A tryptophan sits on one helix of the binding site, a broad aromatic side chain in a surface that also holds nonpolar residues, glutamates and lysines. The target is an alkylhydroperoxidase from Bacteroidota, and its partner is a 68-residue minibinder.

Target sequence: MEKRISIHNLEPKAYKALIGLEEYLSNTDISLTLKQLIKIRSSQINNCAFCINMHTKEALANGETQRRIFLLSAWREALDFYTDQEKVVIEMTEEITLIHQHGLRSETYQKALKVFNENQIAQIIMAIITINTWNRIAVSTHKPIVD

Starting binder sequence: RTLYEILAEEFADFYHLVNPDDPNYISDVPEMKFALRVYLEQQHGLFLTNEQIDEIGEFVQERLKELQ

The predicted pose of the binder on its target:
């Protein structure tokens, strides 16, 4: 891959703003498990290798299982491995990441209202937007995987 | 120099640059450590323990005092 720019070097205030958004998310009542599923699923859809590598390591360190991670891209064939809240969050993640297809569908939004309050739904939407922002930065700048 | 000292210098230079008009930015250590953790995760893919963040944070504080 060609080497590309580093946004934190050229536009550090943009990076500062994104850290502020992470600070907001750290104070939401969305569980760590749900946040990690959001991050991994969005990263898979956006083909962000740097993001997949980082967030799967983070999830495993916090008690997530390899099997749930491996099944996540085919979660509709593995429904018994996820809770009702997790299934809704994964579905929202797919639809909001692929926003150009159908947006967030009414059926999905109605499912979310059955298992989350409106503030939680807003927090989930913002978490999905935030990981998509990081995915787009990493992919657009060819961020390499490093260990 | 250690990897932690290198990372701390890099982050401190970034953190100093984005807080040009805040004379107290060095004193809010919890805010600095939160920013450091996000920075290391998003820039370097590093997920570190609280103890590791604290250790790097000490080097960051030393560097920030030098930059003032």
């Amino acid at each position: 891959m060609e080497k590309r720019i580093s946004i934190h070097n050229l536009e550090p205030k943009a990076y500062k703003a994104l850290i502020g958004l992470e600070e907001y998310l750290s104070n939401t009542d969305i569980s760590l498990t749900l946040k990690q599923l959001i991050k991994i699923r969005s990263s898979q859809i956006n083909n962000c290798a740097f993001c997949i590598n980082m967030h799967t390591k983070e999830a495993l360190a916090n008690g997530e299982t390899q099997r749930r991670i491996f099944l996540l891209s085919a979660w509709r064939e593995a429904l018994d491995f996820y809770t009702d809240q997790e299934k809704v969050v994964i579905e929202m993640t797919e639809e909001i990441t692929l926003i150009h297809q159908h947006g967030l569908r009414s059926e999905t939004y109605q499912k979310a209202l059955k298992v989350f309050n409106e503030n939680q739904i807003a927090q989930i939407i913002m978490a999905i937007i935030t990981i998509n922002t990081w995915n787009r930065i990493a992919v657009s700048t060819h961020k390499p995987i490093v260990d | 120099r250690t990897l932690y000292e290198i990372l701390a210098e890099e982050f401190a230079d970034f953190y100093h640059l984005v807080n040009p008009d805040d004379p107290n930015y060095i004193s809010d250590v919890p805010e600095m450590k939160f920013a450091l953790r996000v920075y290391l995760e998003q820039q370097h893919g590093l997920f570190l323990t609280n103890e590791q963040i604290d250790e790097i944070g000490e080097f960051v504080q030393e560097r920030l005092k030098e930059l003032q």

No experiment stands behind these structures or binding outcomes; all are computed predictions.

The binder's first helix lies against target Pro12, Tyr15, Lys16 and Ile19, while its second reaches target His8, Glu22, Glu23 and that tryptophan, Trp134. Each mutant is made from and compared with the current lead, initially the starting binder.

## Mutant 1: V38A

With V38A in place, the binder is predicted to underperform the current lead. Binder Val38, on the second helix, rests against target Ile19 and Glu22, whereas alanine reaches only Ile19. The shorter side chain probably leaves this spot underfilled, and a new contact between binder Phe14 and target Lys16 does not make up for it.

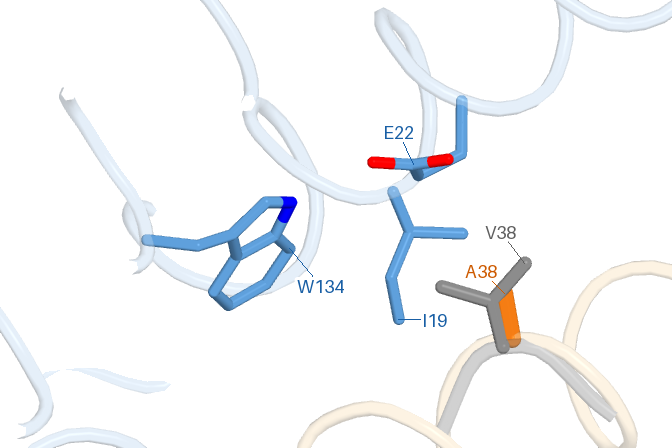
V38A, with the old side chain in gray, the new one in orange, and target Ile19, Glu22 and Trp134 in blue. In every panel, a dashed line is a polar contact in that particular model; the description keeps to bonds found in a majority of the models.

## Mutant 2: V38Y

Note re V38Y: sharply weakens predicted affinity for the target. The complex cannot be modelled reliably, so what replaces valine's contacts with target Ile19 and Glu22 is unknown. A tyrosine ring may simply be too large. With both a smaller and a larger residue faring worse, the position seems sensitive to size, and Val38 stays in the binder.

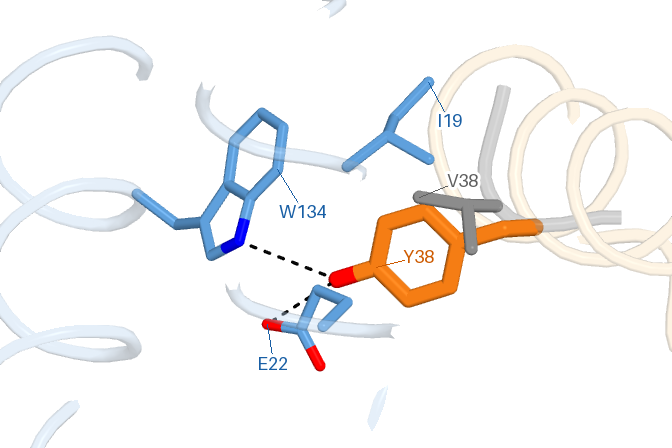
V38Y beside target Ile19, Glu22 and Trp134.

## Mutant 3: F34H, Q42L, F47W

Carrying F34H, Q42L and F47W, the binder is expected to bind far worse than the current lead. On the lead's second helix, Phe34 covers target Glu22, Glu23 and Ser26, and Gln42 meets target Trp134. In the following loop, binder Phe47 lies on target Glu58 and Ala61. The mutant has no dependable placement on the target, and the loss cannot be assigned to any one mutation.

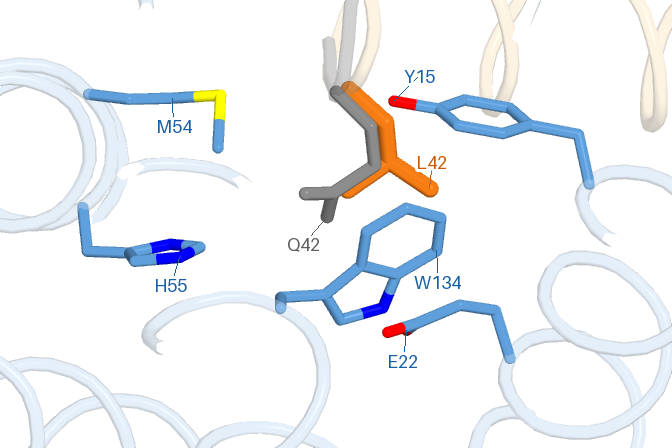
Q42L among target Tyr15, Glu22, Met54, His55 and Trp134.

## Mutant 4: Q42R

Predicted consequence of Q42R: preserved binding. Arginine keeps glutamine's contact with target Trp134, and adds packing against target Met54, a hydrogen bond to His55 and a salt bridge with Glu22. It also brings its positive charge near target Lys39. That repulsion, along with the cost of stripping water from a charged group, may cancel the gains. The lead keeps glutamine.

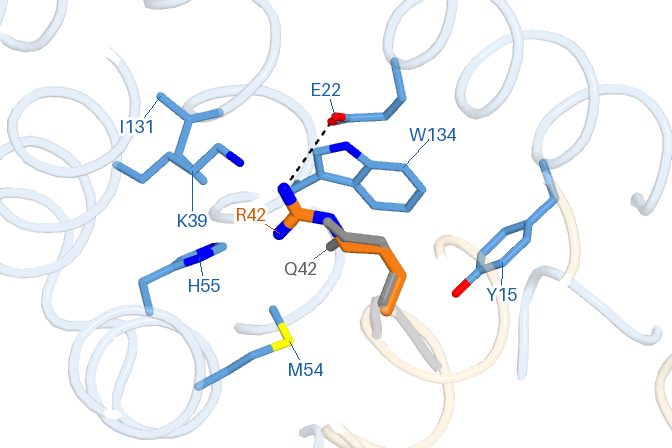
Q42R with nearby target residues, including Glu22, Lys39, Met54, His55 and Trp134.

## Mutant 5: Q43L

With Q43L in place, the modelled binder appears to match the current lead. Binder Gln43, late in the second helix, hydrogen-bonds to target His8, Tyr15 and Lys143. Leucine's side chain cannot, but it sits against His8 and Tyr15, with a backbone hydrogen bond to Lys143. Binder Tyr39 also loses its packing on target Tyr15. Nonpolar contact seems to compensate for the polar bonds, and the mutation is not kept.

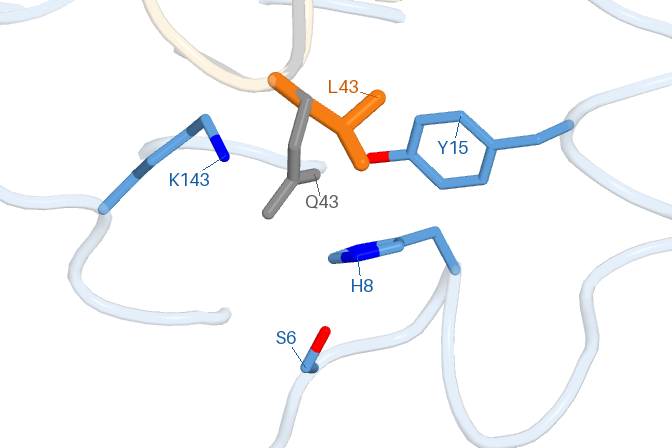
Q43L facing target Ser6, His8, Tyr15 and Lys143.

## Mutant 6: E31K

Note re E31K: improves computed affinity for the target. Binder Glu31, early in the second helix, holds a negative charge close to target Glu23. Lysine only grazes that residue, so the benefit probably comes from relieving repulsion, with no salt bridge evident. Binder Gln43 gives up a backbone hydrogen bond to target Tyr15, yet this mutant becomes the current lead.

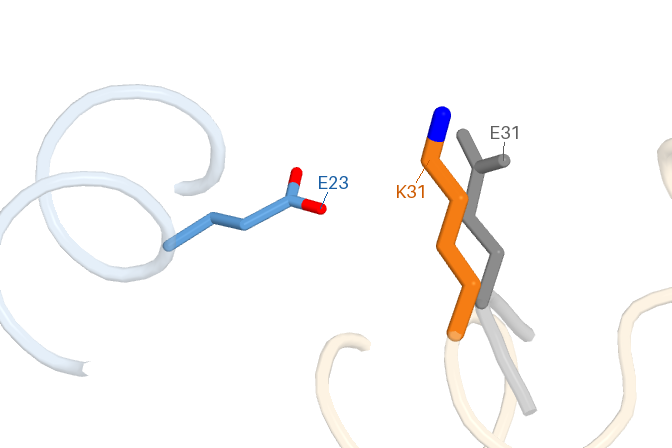
E31K next to target Glu23.

## Mutant 7: Q43E

Carrying Q43E, the binder is predicted to bind like the current lead. Glutamate has nearly glutamine's shape and retains the hydrogen bonds to target His8 and Tyr15, adding a backbone bond to the latter. The side-chain hydrogen bond to target Lys143 becomes a salt bridge. Water competes strongly for charged groups, which may be why the pairing yields no net gain. The lead is unchanged.

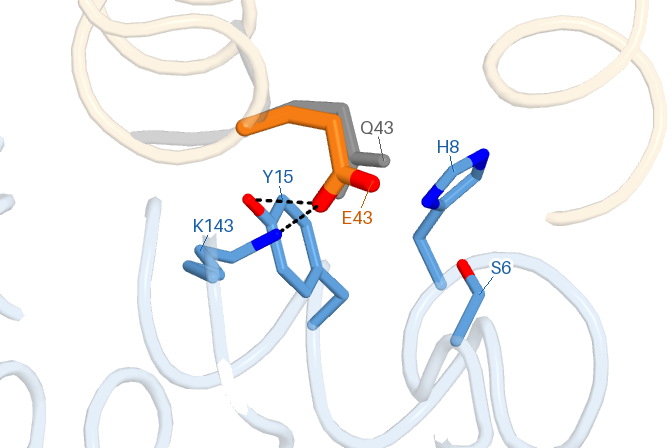
Q43E with target Ser6, His8, Tyr15 and Lys143.

## Mutant 8: E41Q

Consequence of E41Q, as computed: binding holds steady. Binder Glu41, on the second helix, leans on target Met54 and lies near the like charge of target Glu58. Glutamine keeps the Met54 contact and removes the charge. This repulsion apparently costs little, so neighboring acids do not always mark an easy gain. The lead stays as it is.

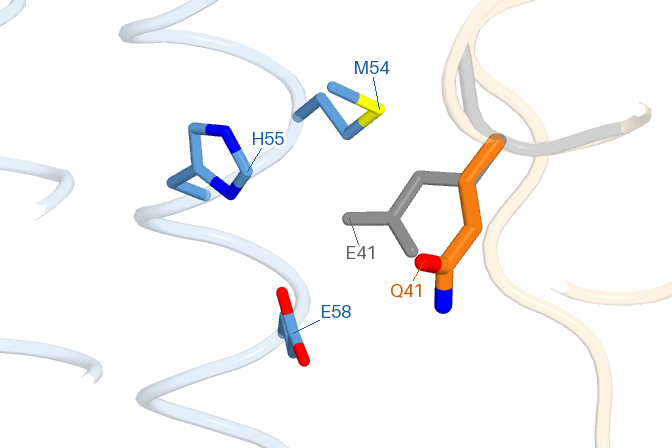
E41Q near target Met54, His55 and Glu58.

## Mutant 9: F34L, E41Q, Q43E

With F34L, E41Q and Q43E in place, the binder is expected to roughly equal the current lead. Binder Leu34 touches only target Glu23, where phenylalanine also spans Glu22 and Ser26, and binder Lys31 now settles against Glu23 too. Binder Gln41 stays on target Met54, and binder Glu43 pairs with target Lys143. Either the lost ring matters little or the other changes offset it. This combination is not carried forward.

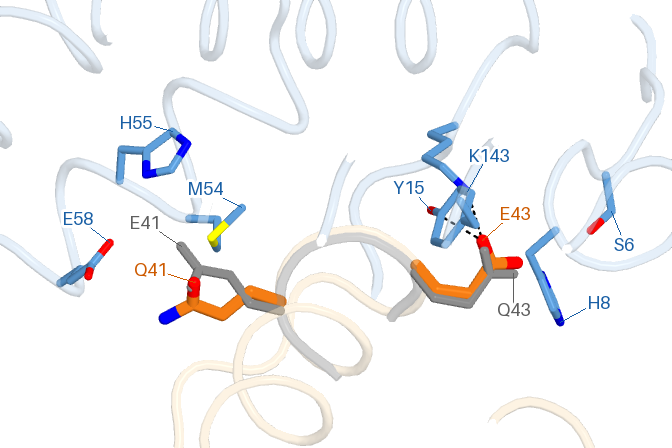
Q43E and E41Q with target residues including His8, Tyr15, Met54, Glu58 and Lys143.

## Mutant 10: F47V

Note re F47V: raises predicted affinity for the target. In the loop after the second helix, binder Phe47 contacts target Glu58 and Ala61. Valine keeps Glu58, lets go of Ala61 and picks up target Met54 and Lys57. A compact, branched side chain plausibly fits better against the methionine and the carbon stems of those charged residues. F47V joins E31K in the current lead.

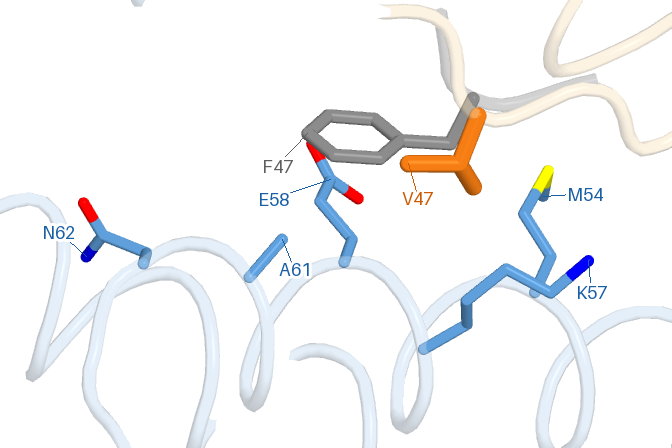
F47V against target Met54, Lys57, Glu58, Ala61 and Asn62.

## Mutant 11: Y39F, E41Q, Q43E

Carrying Y39F, E41Q and Q43E, the binder is predicted to bind better than the current lead. On the second helix, binder Phe39 lacks the hydroxyl that bonds tyrosine to target His8, but its ring still lies against target His8 and Tyr15. Binder Glu10 gains a hydrogen bond to that histidine. Binder Gln41 trades repulsion for a hydrogen bond with target Glu58, and binder Glu43 forms its salt bridge with target Lys143.

E41Q and Q43E are each neutral on an earlier lead, and Y39F is never tested alone, so the credit belongs to the set. All three enter the current lead.

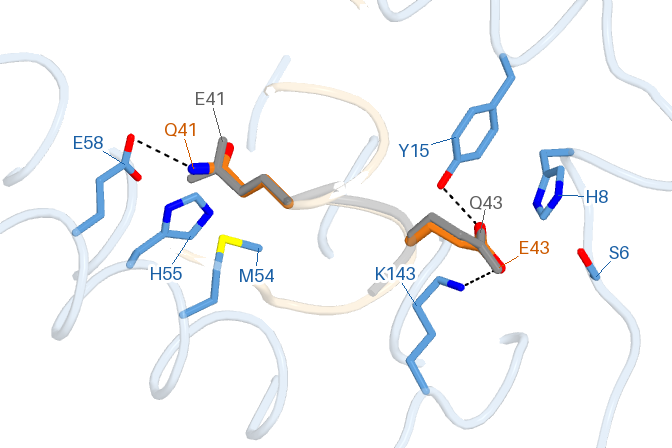
Q43E and E41Q alongside target Ser6, His8, Tyr15, Met54, His55, Glu58 and Lys143.

## Mutant 12: G45N

Modelled consequence of G45N: weakened binding. Binder Gly45, in the loop after the second helix, only brushes target Phe50 and Met54. Asparagine lies against Phe50 and hydrogen-bonds to its backbone and to target Asn53, while binder Glu43 loses its backbone bond to target Lys143. Glycine allows backbone angles that other residues adopt less easily, so loop strain could outweigh the added contacts. Glycine stays.

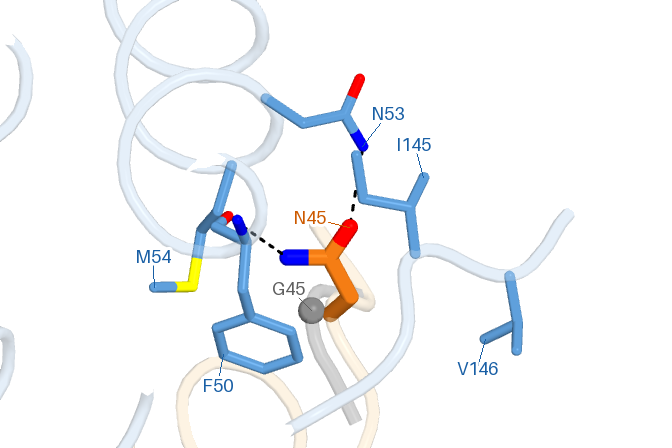
G45N beside target Phe50, Asn53, Met54, Ile145 and Val146.

## Mutant 13: F14L, V18E, Q42F

With F14L, V18E and Q42F in place, predicted binding falls far below the current lead's. On the first helix, binder Phe14 covers target Pro12, Tyr15 and Ile19, whereas leucine keeps Pro12 and shifts to target His8 and Asn9. Binder Glu18 retains valine's contacts with target Pro12 and Lys16. Binder Phe42 adds target Glu22, Met54 and His55 to the Trp134 contact.

Elsewhere, binder Glu10, Leu17 and Phe39 lose their links to target His8, Pro12 and Tyr15 respectively. Binder Phe34 and Ala35 move onto target Ile19, and binder Val38 onto Trp134. This suggests a less favorable seating of the whole binder, though no single mutation can be blamed. None is kept.

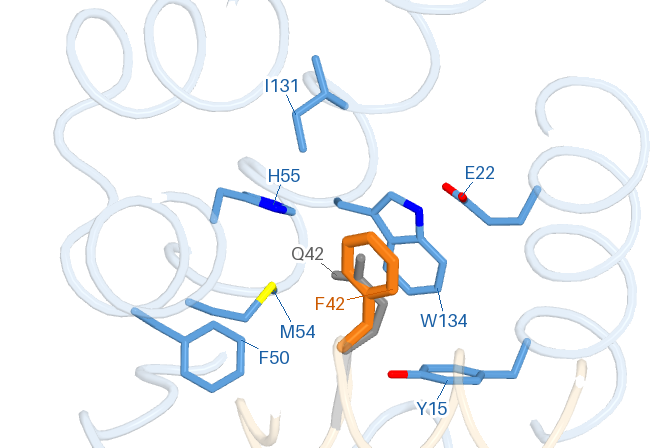
Q42F among target residues including Glu22, Met54, His55 and Trp134.

## Mutant 14: D28N

Note re D28N: leaves computed affinity as is. Binder position 28 lies in the loop between the first two helices, and neither aspartate nor asparagine makes lasting contact with the target. The charge is probably too remote to matter, and the lead keeps aspartate.

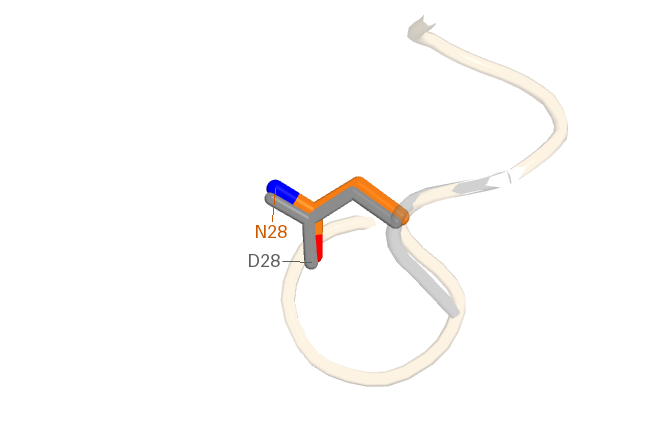
D28N, with no target residue near enough to draw.

## Mutant 15: N19D

Carrying N19D, the binder is expected to bind worse than the current lead. Binder Asn19, just past the first helix, makes only glancing contact with target Lys16, and aspartate turns this into a salt bridge. Binder Phe14 also gains contact with target His8. However, binder Glu43 loses its backbone bond to target Lys143, and binder Val47 parts from target Met54. The new pairing may draw the binder away from a better overall fit, and asparagine stays.

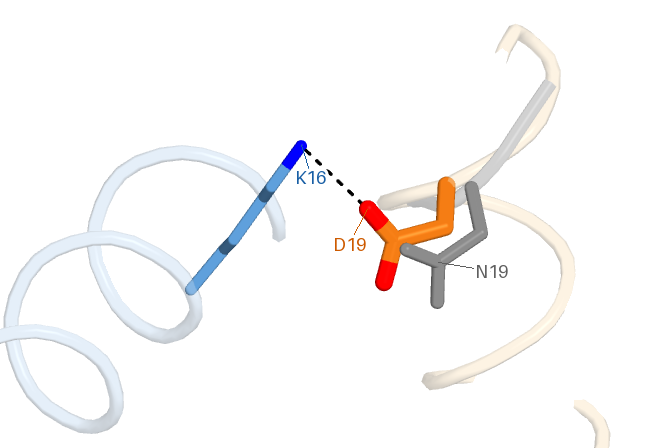
N19D next to target Lys16.

## Mutant 16: Q42Y

Expected consequence of Q42Y: binding about unchanged. Tyrosine reaches target Met54 and His55 as well as the Trp134 that glutamine already meets. As with arginine, extra contact here brings no evident benefit, and the contacts alone do not say why. The result does caution against blaming mutant 13 on an aromatic ring at this position. Glutamine is retained.

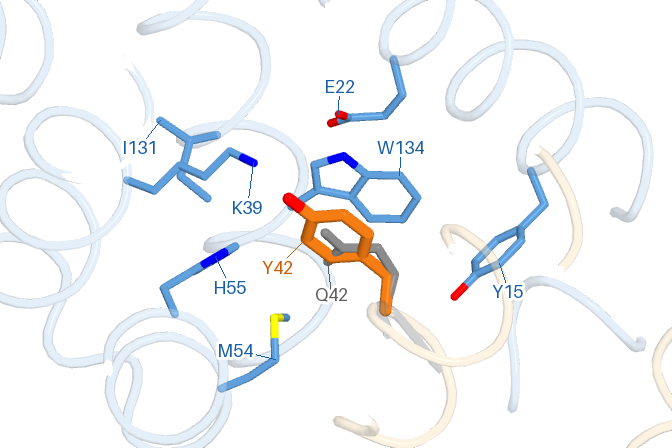
Q42Y surrounded by target residues including Glu22, Met54, His55 and Trp134.

## Mutant 17: E10H

With E10H in place, the binder is predicted to trail the current lead by a wide margin. Binder Glu10, on the first helix, hydrogen-bonds to target His8, while histidine finds no stable partner. Binder Phe14 comes away from target Pro12, Tyr15 and Ile19. Binder Asp13 gains a backbone bond to His8, and binder Phe34 and Ala35 shift onto Ile19. The glutamate's bond plausibly helps hold the first helix in register, and the lead keeps it.

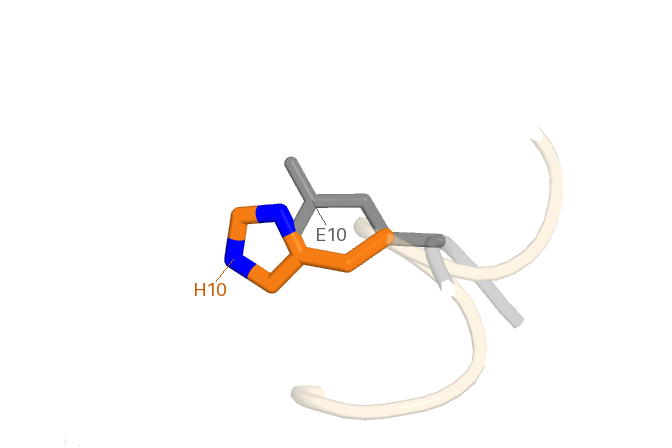
E10H, with the old binder laid onto the new pose and no target residue near enough to draw.

## The final lead

The best design overall is mutant 11, which carries E31K, Y39F, E41Q, Q43E and F47V. It is predicted to bind far better than the starting binder, with a confidently modelled interface.

Final binder sequence: RTLYEILAEEFADFYHLVNPDDPNYISDVPKMKFALRVFLQQEHGLVLTNEQIDEIGEFVQERLKELQ

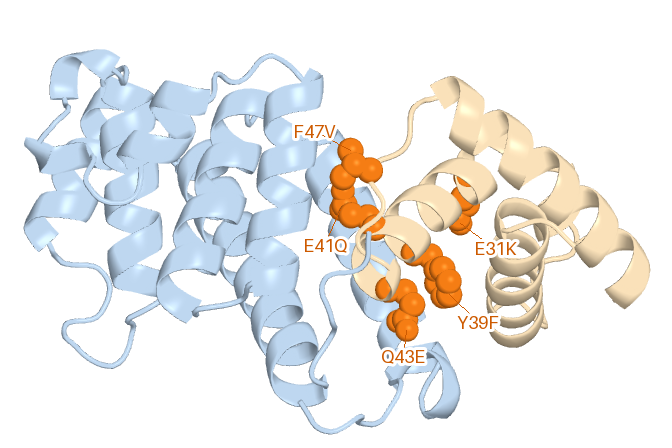
The whole final complex, with the target in pale blue, the binder in pale orange and the side chains that differ from the start as orange spheres.

## What this target wants

The predictions favor a nonpolar center, with binder Phe14, Leu17, Val18, Val38 and Phe39 covering the patch around target Pro12, Tyr15 and Ile19. Binder position 38 does best with a valine-sized side chain, and position 10 with a glutamate that can bond to target His8. In the binder's loop, they favor glycine at 45 and compact valine at 47, against target Met54, Lys57 and Glu58.

Around that center, they favor lysine over glutamate at binder position 31, near target Glu23, and binder Phe39, Gln41 and Glu43 as a set. Binder position 42, at target Trp134, accepts glutamine, arginine or tyrosine, and position 43 is also tolerant when changed alone.

The changes to avoid in the binder are alanine or tyrosine at 38, histidine at 10, asparagine at 45 and aspartate at 19. Large predicted losses also accompany changes that take position 14 off target Tyr15 and Ile19. An added salt bridge or hydrogen bond is no assurance of better predicted binding, especially when contacts elsewhere loosen.